The binder covers a surface of a PqqD family protein from Ignavibacteriales that spans short strands, neighboring loops, a helical stretch and the C-terminal tail. All structures and binding effects below are model predictions, and experiments could show otherwise.

Target sequence: MAKKEKPVLNYLELTPVYIVDFIDEGGMVTVLEPKFKKEWLKKLLKPVMKHENLKVRLDEIGSATWRLINGERKVQDIVNELVRIFGEKIDPADLRTTKFLTGLMHHDYITFKELTKERKY

The starting binder is a nanobody, numbered sequentially along its chain: QVQLVESGGGSVQAGGSLRLSCAASGSDFILVFVGWFRQAPGKEREGVAALRANSGSTYYANSVKGRFTVSLDNAKNTVYLQMNSLKPEDTALYYCAAKVVPERNRPNVKLLDYWGQGTQVTVSA

Predicted starting complex, target first:
């Protein structure tokens, strides 16, 4: 990721937003991962940029984490809520939560609002 | 709501270059996927080039590879299409399109699609 040099942001101070569609059924989240192929680029016009999607089911903790993402909560707020919900099951909570969110970011399921303005391609 | 406005179209001789711009304006949105599409008279609209805003991954139609470059300046919410070595076959109305997500608003928000009005590119022999 290319960006202009700035003070190092604390990961816990970043604000995640999801950037893919998902299905929420009774608190269990299935992420709709877009698939892109050369032929699919040609089909972006039909109908109106629809794509074939893979369904990626999140587990209980992953689903709860996903449902806490709202474009306003910082990662620290999400960690605090998960500790309230899961207690020792998520210990060490900040490490597990940040690792999970990093994985979501690598799959282009989320981004962080603070980082979006620094990107140029 | 988001508006996409293309600019930079015009007439050029074959072999020439043009740079199209697409400015995305609106409140509290994040670009997810941006692309350029074109439609020549009597033909179906086709994808030309696209870019995933989060990763910078690019996609090009075979007919434009090596000649066109898509780029994005997230600070300006502006996507560009640099068109080099233009051919008469590139003559078309060029559209910018984007998938966006609101910065806030869960749980029922879906990715939203927006299209610009198009800008004409004419390449004469």
């Amino acid at each position: 990721m290319a960006k202009k040099e700035k003070p190092v942001l604390n990961y816990l101070e970043l604000t995640p937003v999801y950037i893919v569609d998902f299905i929420d059924e009774g608190g269990m989240v299935t992420v709709l991962e877009p698939k892109f192929k050369k032929e699919w680029l040609k089909k972006l016009l039909k109908p109106v940029m629809k794509h074939e999607n893979l369904k990626v089911r999140l587990d209980e903790i992953g689903s709860a984490t996903w449902r806490l993402i709202n474009g306003e909560r910082k990662v620290q707020d999400i960690v605090n809520e998960l500790v309230r919900i899961f207690g020792e099951k998520i210990d060490p909570a900040d490490l597990r939560t940040t690792k999970f969110l990093t994985g979501l970011m690598h799959h282009d399921y989320i981004t962080f609002k603070e980082l979006t303005k620094e990107r140029k391609y | 709501q988001v508006q996409l406005v293309e600019s930079g179209g015009g007439s050029v001789q074959a072999g020439g270059s043009l740079r199209l711009s697409c400015a995305a304006s609106g409140s509290d949105f994040i670009l997810v996927f941006v692309g350029w599409f074109r439609q020549a008279p009597g033909k179906e609209r086709e994808g030309v080039a696209a870019l995933r805003a989060n990763s910078g991954s690019t996609y090009y139609a075979n007919s434009v590879k090596g000649r066109f470059t898509v780029s994005l300046d997230n600070a300006k919410n502006t996507v560009y299409l640099q068109m080099n070595s233009l051919k008469p076959e590139d003559t078309a109305l060029y559209y910018c399109a984007a998938k966006v997500v609101p910065e806030r608003n869960r749980p029922n928000v879906k990715l939203l699609d927006y299209w610009g009005q198009g800008t004409q590119v004419t390449v004469s022999a």

Every swap is made in the binder, on the best design so far, called the current lead.

## Design 1

Model output for V32S/F33I/R52N/E103D indicates severely impaired binding to the target. In the starting binder, V32 in CDR1 rests on target I19, and F33 on target F36 and M49. R52 in CDR2 forms a salt bridge with target D108, and E103 in CDR3 touches target K113. The variant has no reliable pose, so its contacts cannot be read. Smaller side chains at all four sites may remove too much at once. The starting binder remains the lead.

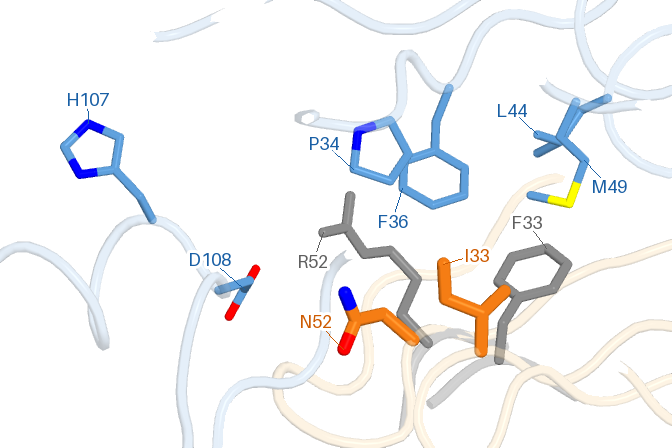
F33I and R52N are shown near target F36, M49 and D108, with old side chains gray, new ones orange and target residues blue. Throughout, dashed lines are the polar contacts of just the one model drawn; the text counts only contacts that most of the models share.

## Design 2

Following V101T, the complex is predicted to be more stable. V101 in CDR3 lies against target I19, whereas threonine hydrogen-bonds to the backbone of target Y18. Framework residue L72 also gains contact with target Y121. Threonine keeps the branched shape of valine but adds a hydroxyl, which plausibly suits the accessible backbone here. This design becomes the current lead.

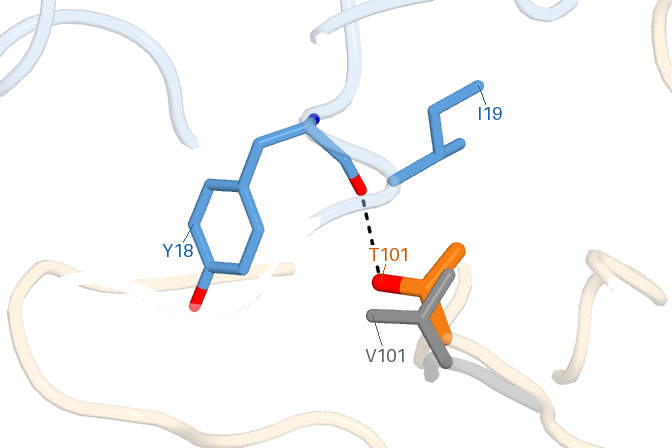
V101T is shown with target Y18 and I19.

## Design 3

R52H/N105Q is likely to be highly beneficial for binding, relative to the current lead. H52 still touches target D108 but gives up the salt bridge and the contact with target F36. In CDR3, Q105 keeps the asparagine's packing on target V17 and Y18 and its backbone bond with target N70. It adds packing on N70 and a hydrogen bond to the Y18 backbone, perhaps because its amide reaches farther. Binder A53 and L72 lose contacts with target Y121. Neither swap can be credited alone, and both are carried forward.

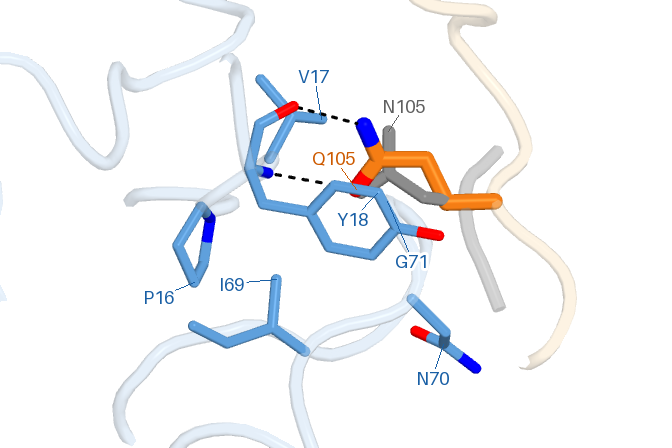
N105Q is shown with target V17, Y18 and N70.

## Design 4

Carrying A50V/V109L, the binder is predicted to bind about as well as the current lead. A50 in CDR2 has no lasting contact, while valine reaches target W40, L41 and L44. In CDR3, L109 settles on target Y18, which valine only grazes. The added hydrophobic contact brings no evident gain, and neither swap is kept.

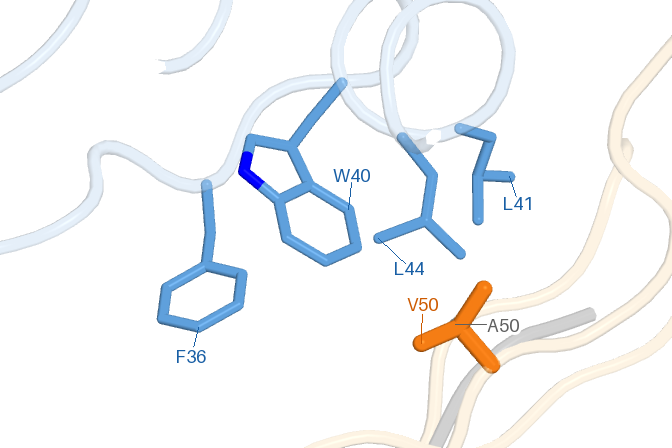
A50V is shown with target W40, L41 and L44.

## Design 5

For the I30N/A98Y/N108H/D113L variant, the modelled interface binds far worse. N30 in CDR1 still touches target V17. In CDR3, position 98 stays clear of the target, position 108 stays marginal, and L113 gains target L45, while E103 loses target K113. These modest changes do not explain so large a drop. A polar amide against V17 or a crowded tyrosine within the binder might contribute. The lead is unchanged.

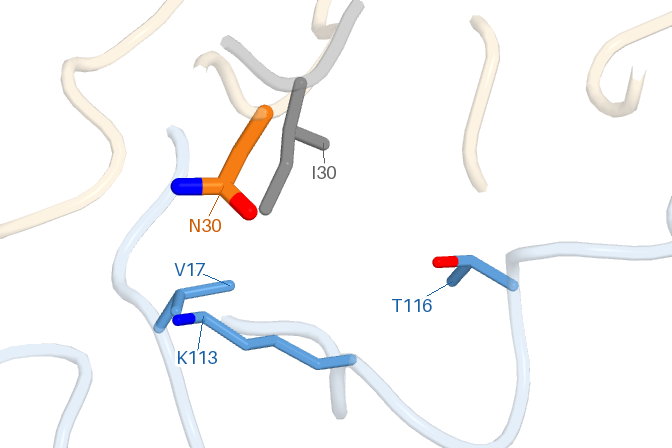
I30N is shown with target V17, K113 and T116.

## Design 6

If the binder is edited by L51R/S55N/A97I/Q105F, it is expected to bind much less strongly. In CDR2, R51 loses the leucine's packing on target Y121, while N55 gains a hydrogen bond to target D108. I97 in CDR3 only brushes target L44. F105 spreads onto target I69 and G71, but its ring cannot make the glutamine's hydrogen bond to the target Y18 backbone. The pose shifts, and binder R106 also loses its bond to Y18. Losing these anchors may outweigh the new contacts, and all four swaps are dropped.

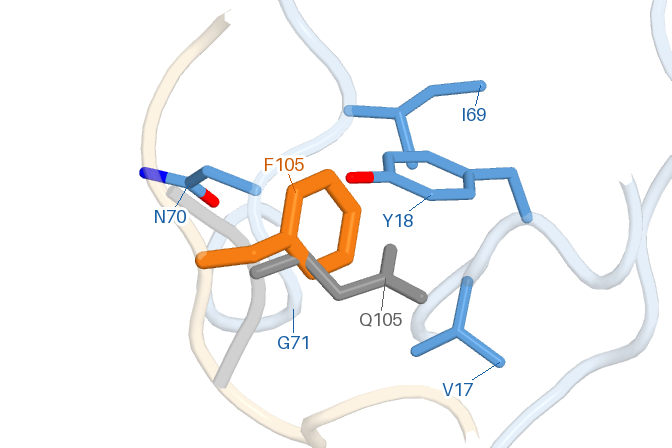
Q105F is shown with target V17, Y18, I69, N70 and G71.

## Design 7

Model output for Y59M indicates essentially unaltered binding. Tyrosine at this CDR2 position lies against target F36, and methionine touches both F36 and W40. A flexible nonpolar chain appears to serve as well as a ring beside these aromatic residues. The current lead stands.

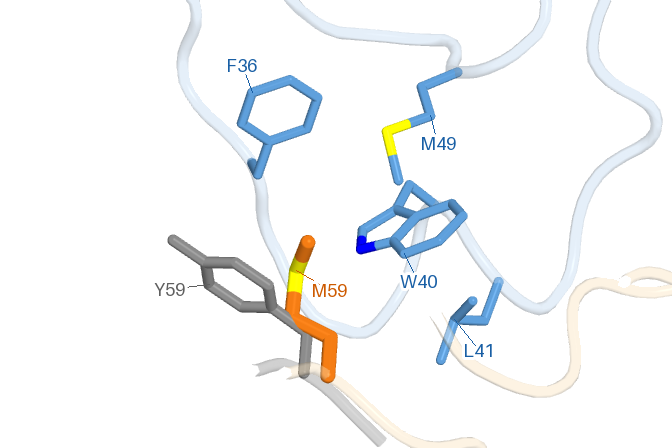
Y59M is shown with target F36 and W40.

## Design 8

Following R104I/V109F, the complex is predicted to be about equally stable. I104 in CDR3 touches target E72, as the arginine does, and F109 adds packing on target Y18 and F22. Backbone bonds form to target K113 and R119, while the one from binder R106 to target Y18 disappears. The charge at 104 seems dispensable in this pairing, but neither swap is adopted.

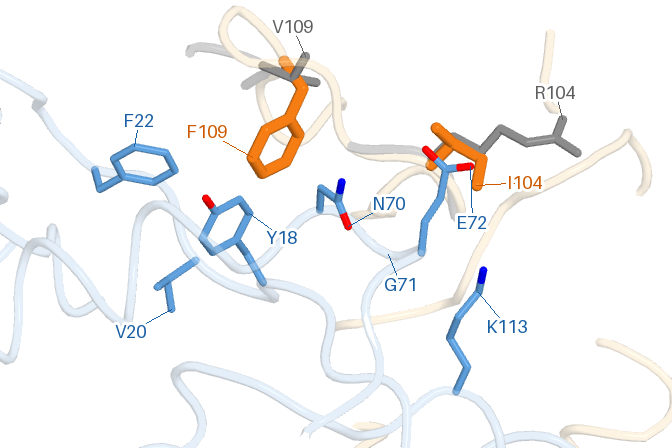
V109F and R104I are shown with target Y18, F22 and E72.

## Design 9

T101M is likely to be neutral for binding, relative to the current lead. Methionine gives up the hydrogen bond to the target Y18 backbone and instead lies across target Y18, I19 and V20. Binder K99 gains contacts, while F37, R104 and R106 lose some. Broader packing may compensate for the missing bond, so the hydroxyl is apparently only one way to serve this site. T101 stays.

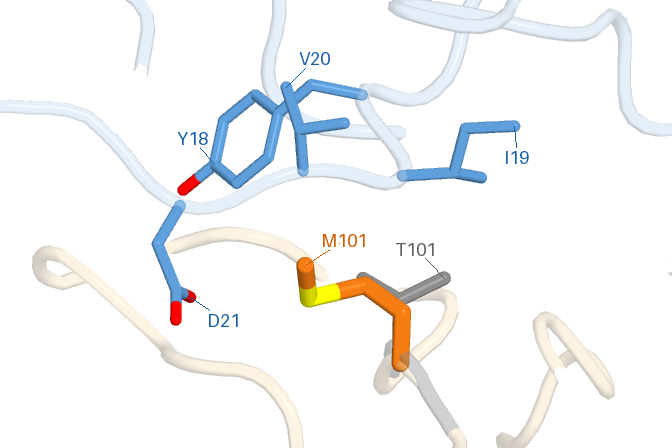
T101M is shown with target Y18, I19 and V20.

## Design 10

Carrying L51A/N54T/R106K/V109Y, the binder is predicted to bind worse than the current lead. A51 no longer reaches target Y121. In CDR2, T54 keeps nearby packing and makes a backbone bond to target R119, but lacks the asparagine's side-chain bonds to target D108, T111 and R119. K106 loses hold of target Y18, while Y109 packs against Y18 and F22 and bonds to the target V20 backbone. The thinner polar network around 54 is a plausible cause, though it is not isolated. The swaps are discarded.

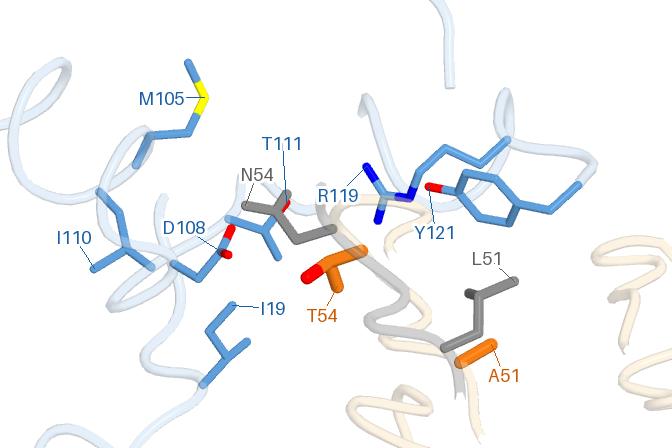
N54T and L51A are shown with target D108, T111, R119 and Y121.

## Design 11

For the Y59L variant, the modelled interface binds no differently. Leucine trades the tyrosine's contact with target F36 for target W40 and L41, and binder E103 loses target K113. As with methionine, this hydrophobic patch seems indifferent to the exact side chain. The lead is retained.

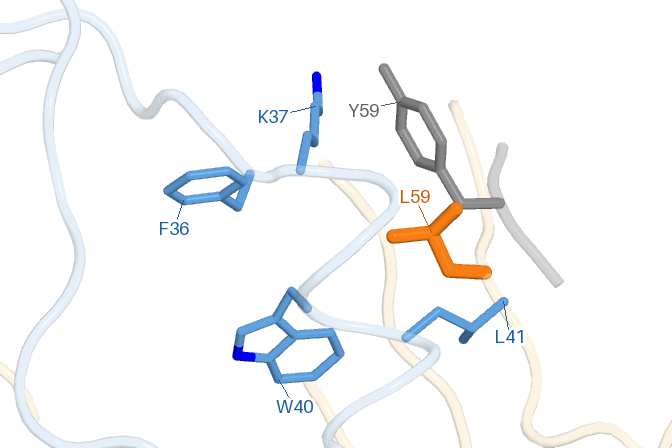
Y59L is shown with target F36, W40 and L41.

## Design 12

If the binder is edited by H52N/A53L/Y59M/V109A, it is expected to bind more strongly. N52 largely withdraws from target D108. L53 in CDR2 turns the alanine's glancing contacts into packing on target R119 and a backbone bond to target Y121. M59 moves from target F36 to W40 and L41, and A109 makes a backbone bond to target Y18. Contacts along the target's tail rearrange, with binder L31, L72 and N74 gaining some and N54, D73 and N74 losing others.

Y59M alone is neutral, so a better fit at the tail or at Y18 may account for the gain. Asparagine at 52, also present in design 1, is evidently tolerated in this setting. All four swaps enter the current lead.

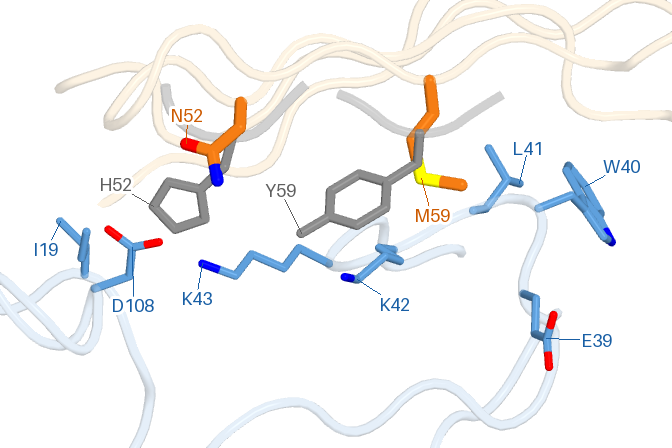
Y59M and H52N are shown with target W40, L41 and D108.

## Design 13

Model output for V32L/R106P indicates little change in binding. L32 rests on target I19 just as valine does. P106 makes a backbone bond to target Y18, which the arginine now only skims. The bond needs no long charged side chain, but the pair offers no clear advantage and is not kept.

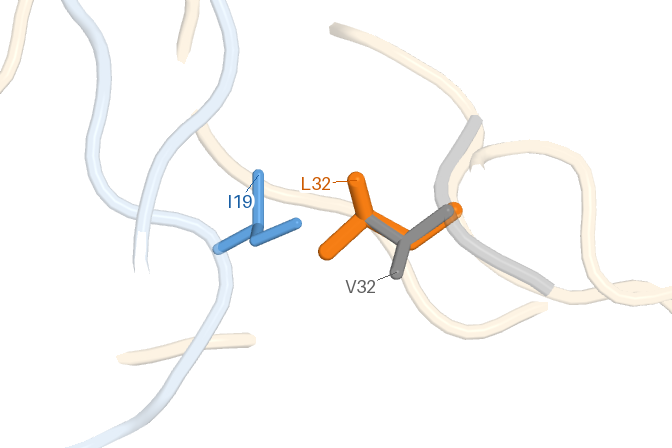
V32L is shown with target I19.

## Design 14

Following S55N/R106F, the complex is predicted to be far less stable. In the current lead, S55 is only loosely near target Y121, and R106 near target Y18. No dependable pose emerges for the variant, so contacts cannot explain the loss. S55N also appears in design 6, which makes it suspect without clearing R106F. The lead stands.

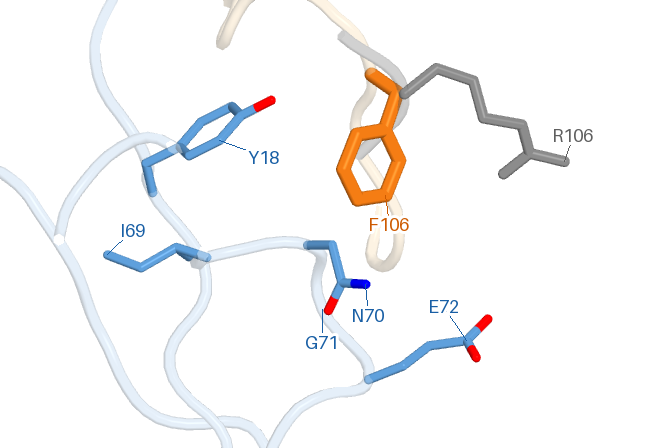
R106F is shown with target Y18, N70 and E72.

## Design 15

L53F/Q105F is likely to be strongly detrimental to binding, relative to the current lead. F53 makes backbone bonds to target R119 and Y121 but loses the leucine's packing on R119, and binder L31 loses its bond to that residue. F105 gives up target V17 and, as in design 6, the hydrogen bond to the target Y18 backbone. The repetition suggests that a ring suits this site poorly, although Q105F is never tested alone. Neither swap is kept.

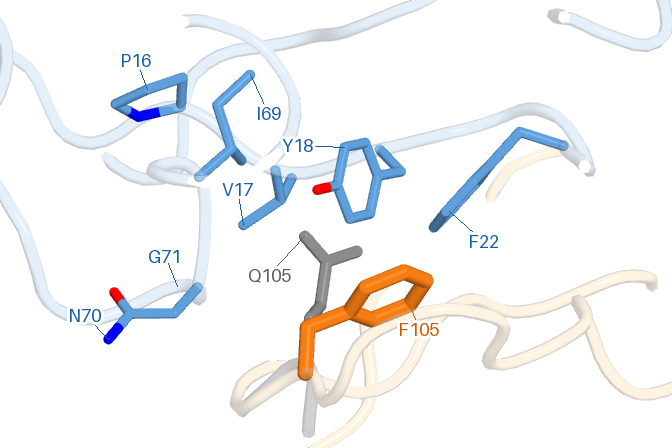
Q105F is shown with target V17, Y18 and N70.

## Best design and target preferences

Design 12 is the best overall. It differs from the start by R52N/A53L/Y59M/V101T/N105Q/V109A and is predicted to bind far better, with a confidently modelled interface.

Its sequence is: QVQLVESGGGSVQAGGSLRLSCAASGSDFILVFVGWFRQAPGKEREGVAALNLNSGSTMYANSVKGRFTVSLDNAKNTVYLQMNSLKPEDTALYYCAAKVTPERQRPNAKLLDYWGQGTQVTVSA

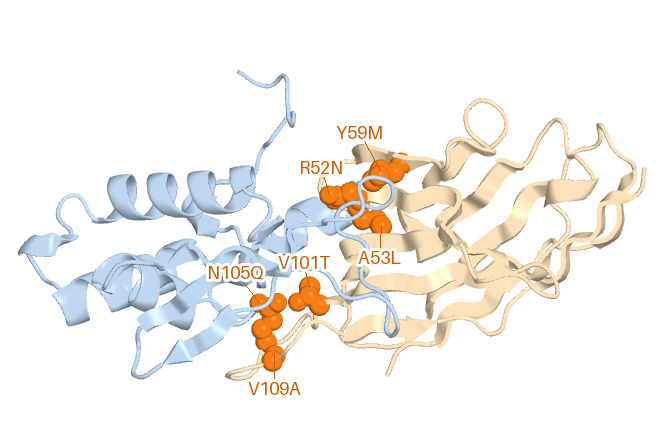
The whole final complex is shown with the target pale blue, the binder pale orange and side chains that differ from the start as orange spheres.

The predictions favor a binder that hydrogen-bonds to the target backbone around Y18 while packing on target V17, I19 and V20. Threonine at binder position 101 supplies one such bond, although methionine does about as well through packing. Glutamine at 105 bridges target Y18 and N70, and I30, V32 and L111 provide nonpolar cover.

At the target's C-terminal end, the favored arrangement has leucines at binder positions 51, 53 and 72 against target R119 and Y121, with the amide of N54 bonded to target D108 and T111. A salt bridge from position 52 appears unnecessary. The hydrophobic patch around target F36, W40 and L41 accepts tyrosine, methionine or leucine at 59, and extra bulk at 50 or 109 shows no predicted benefit.

The predictions argue against phenylalanine at 105, asparagine at 55, and replacing L51 or N54, with the caution that each of these changes appears only alongside other swaps.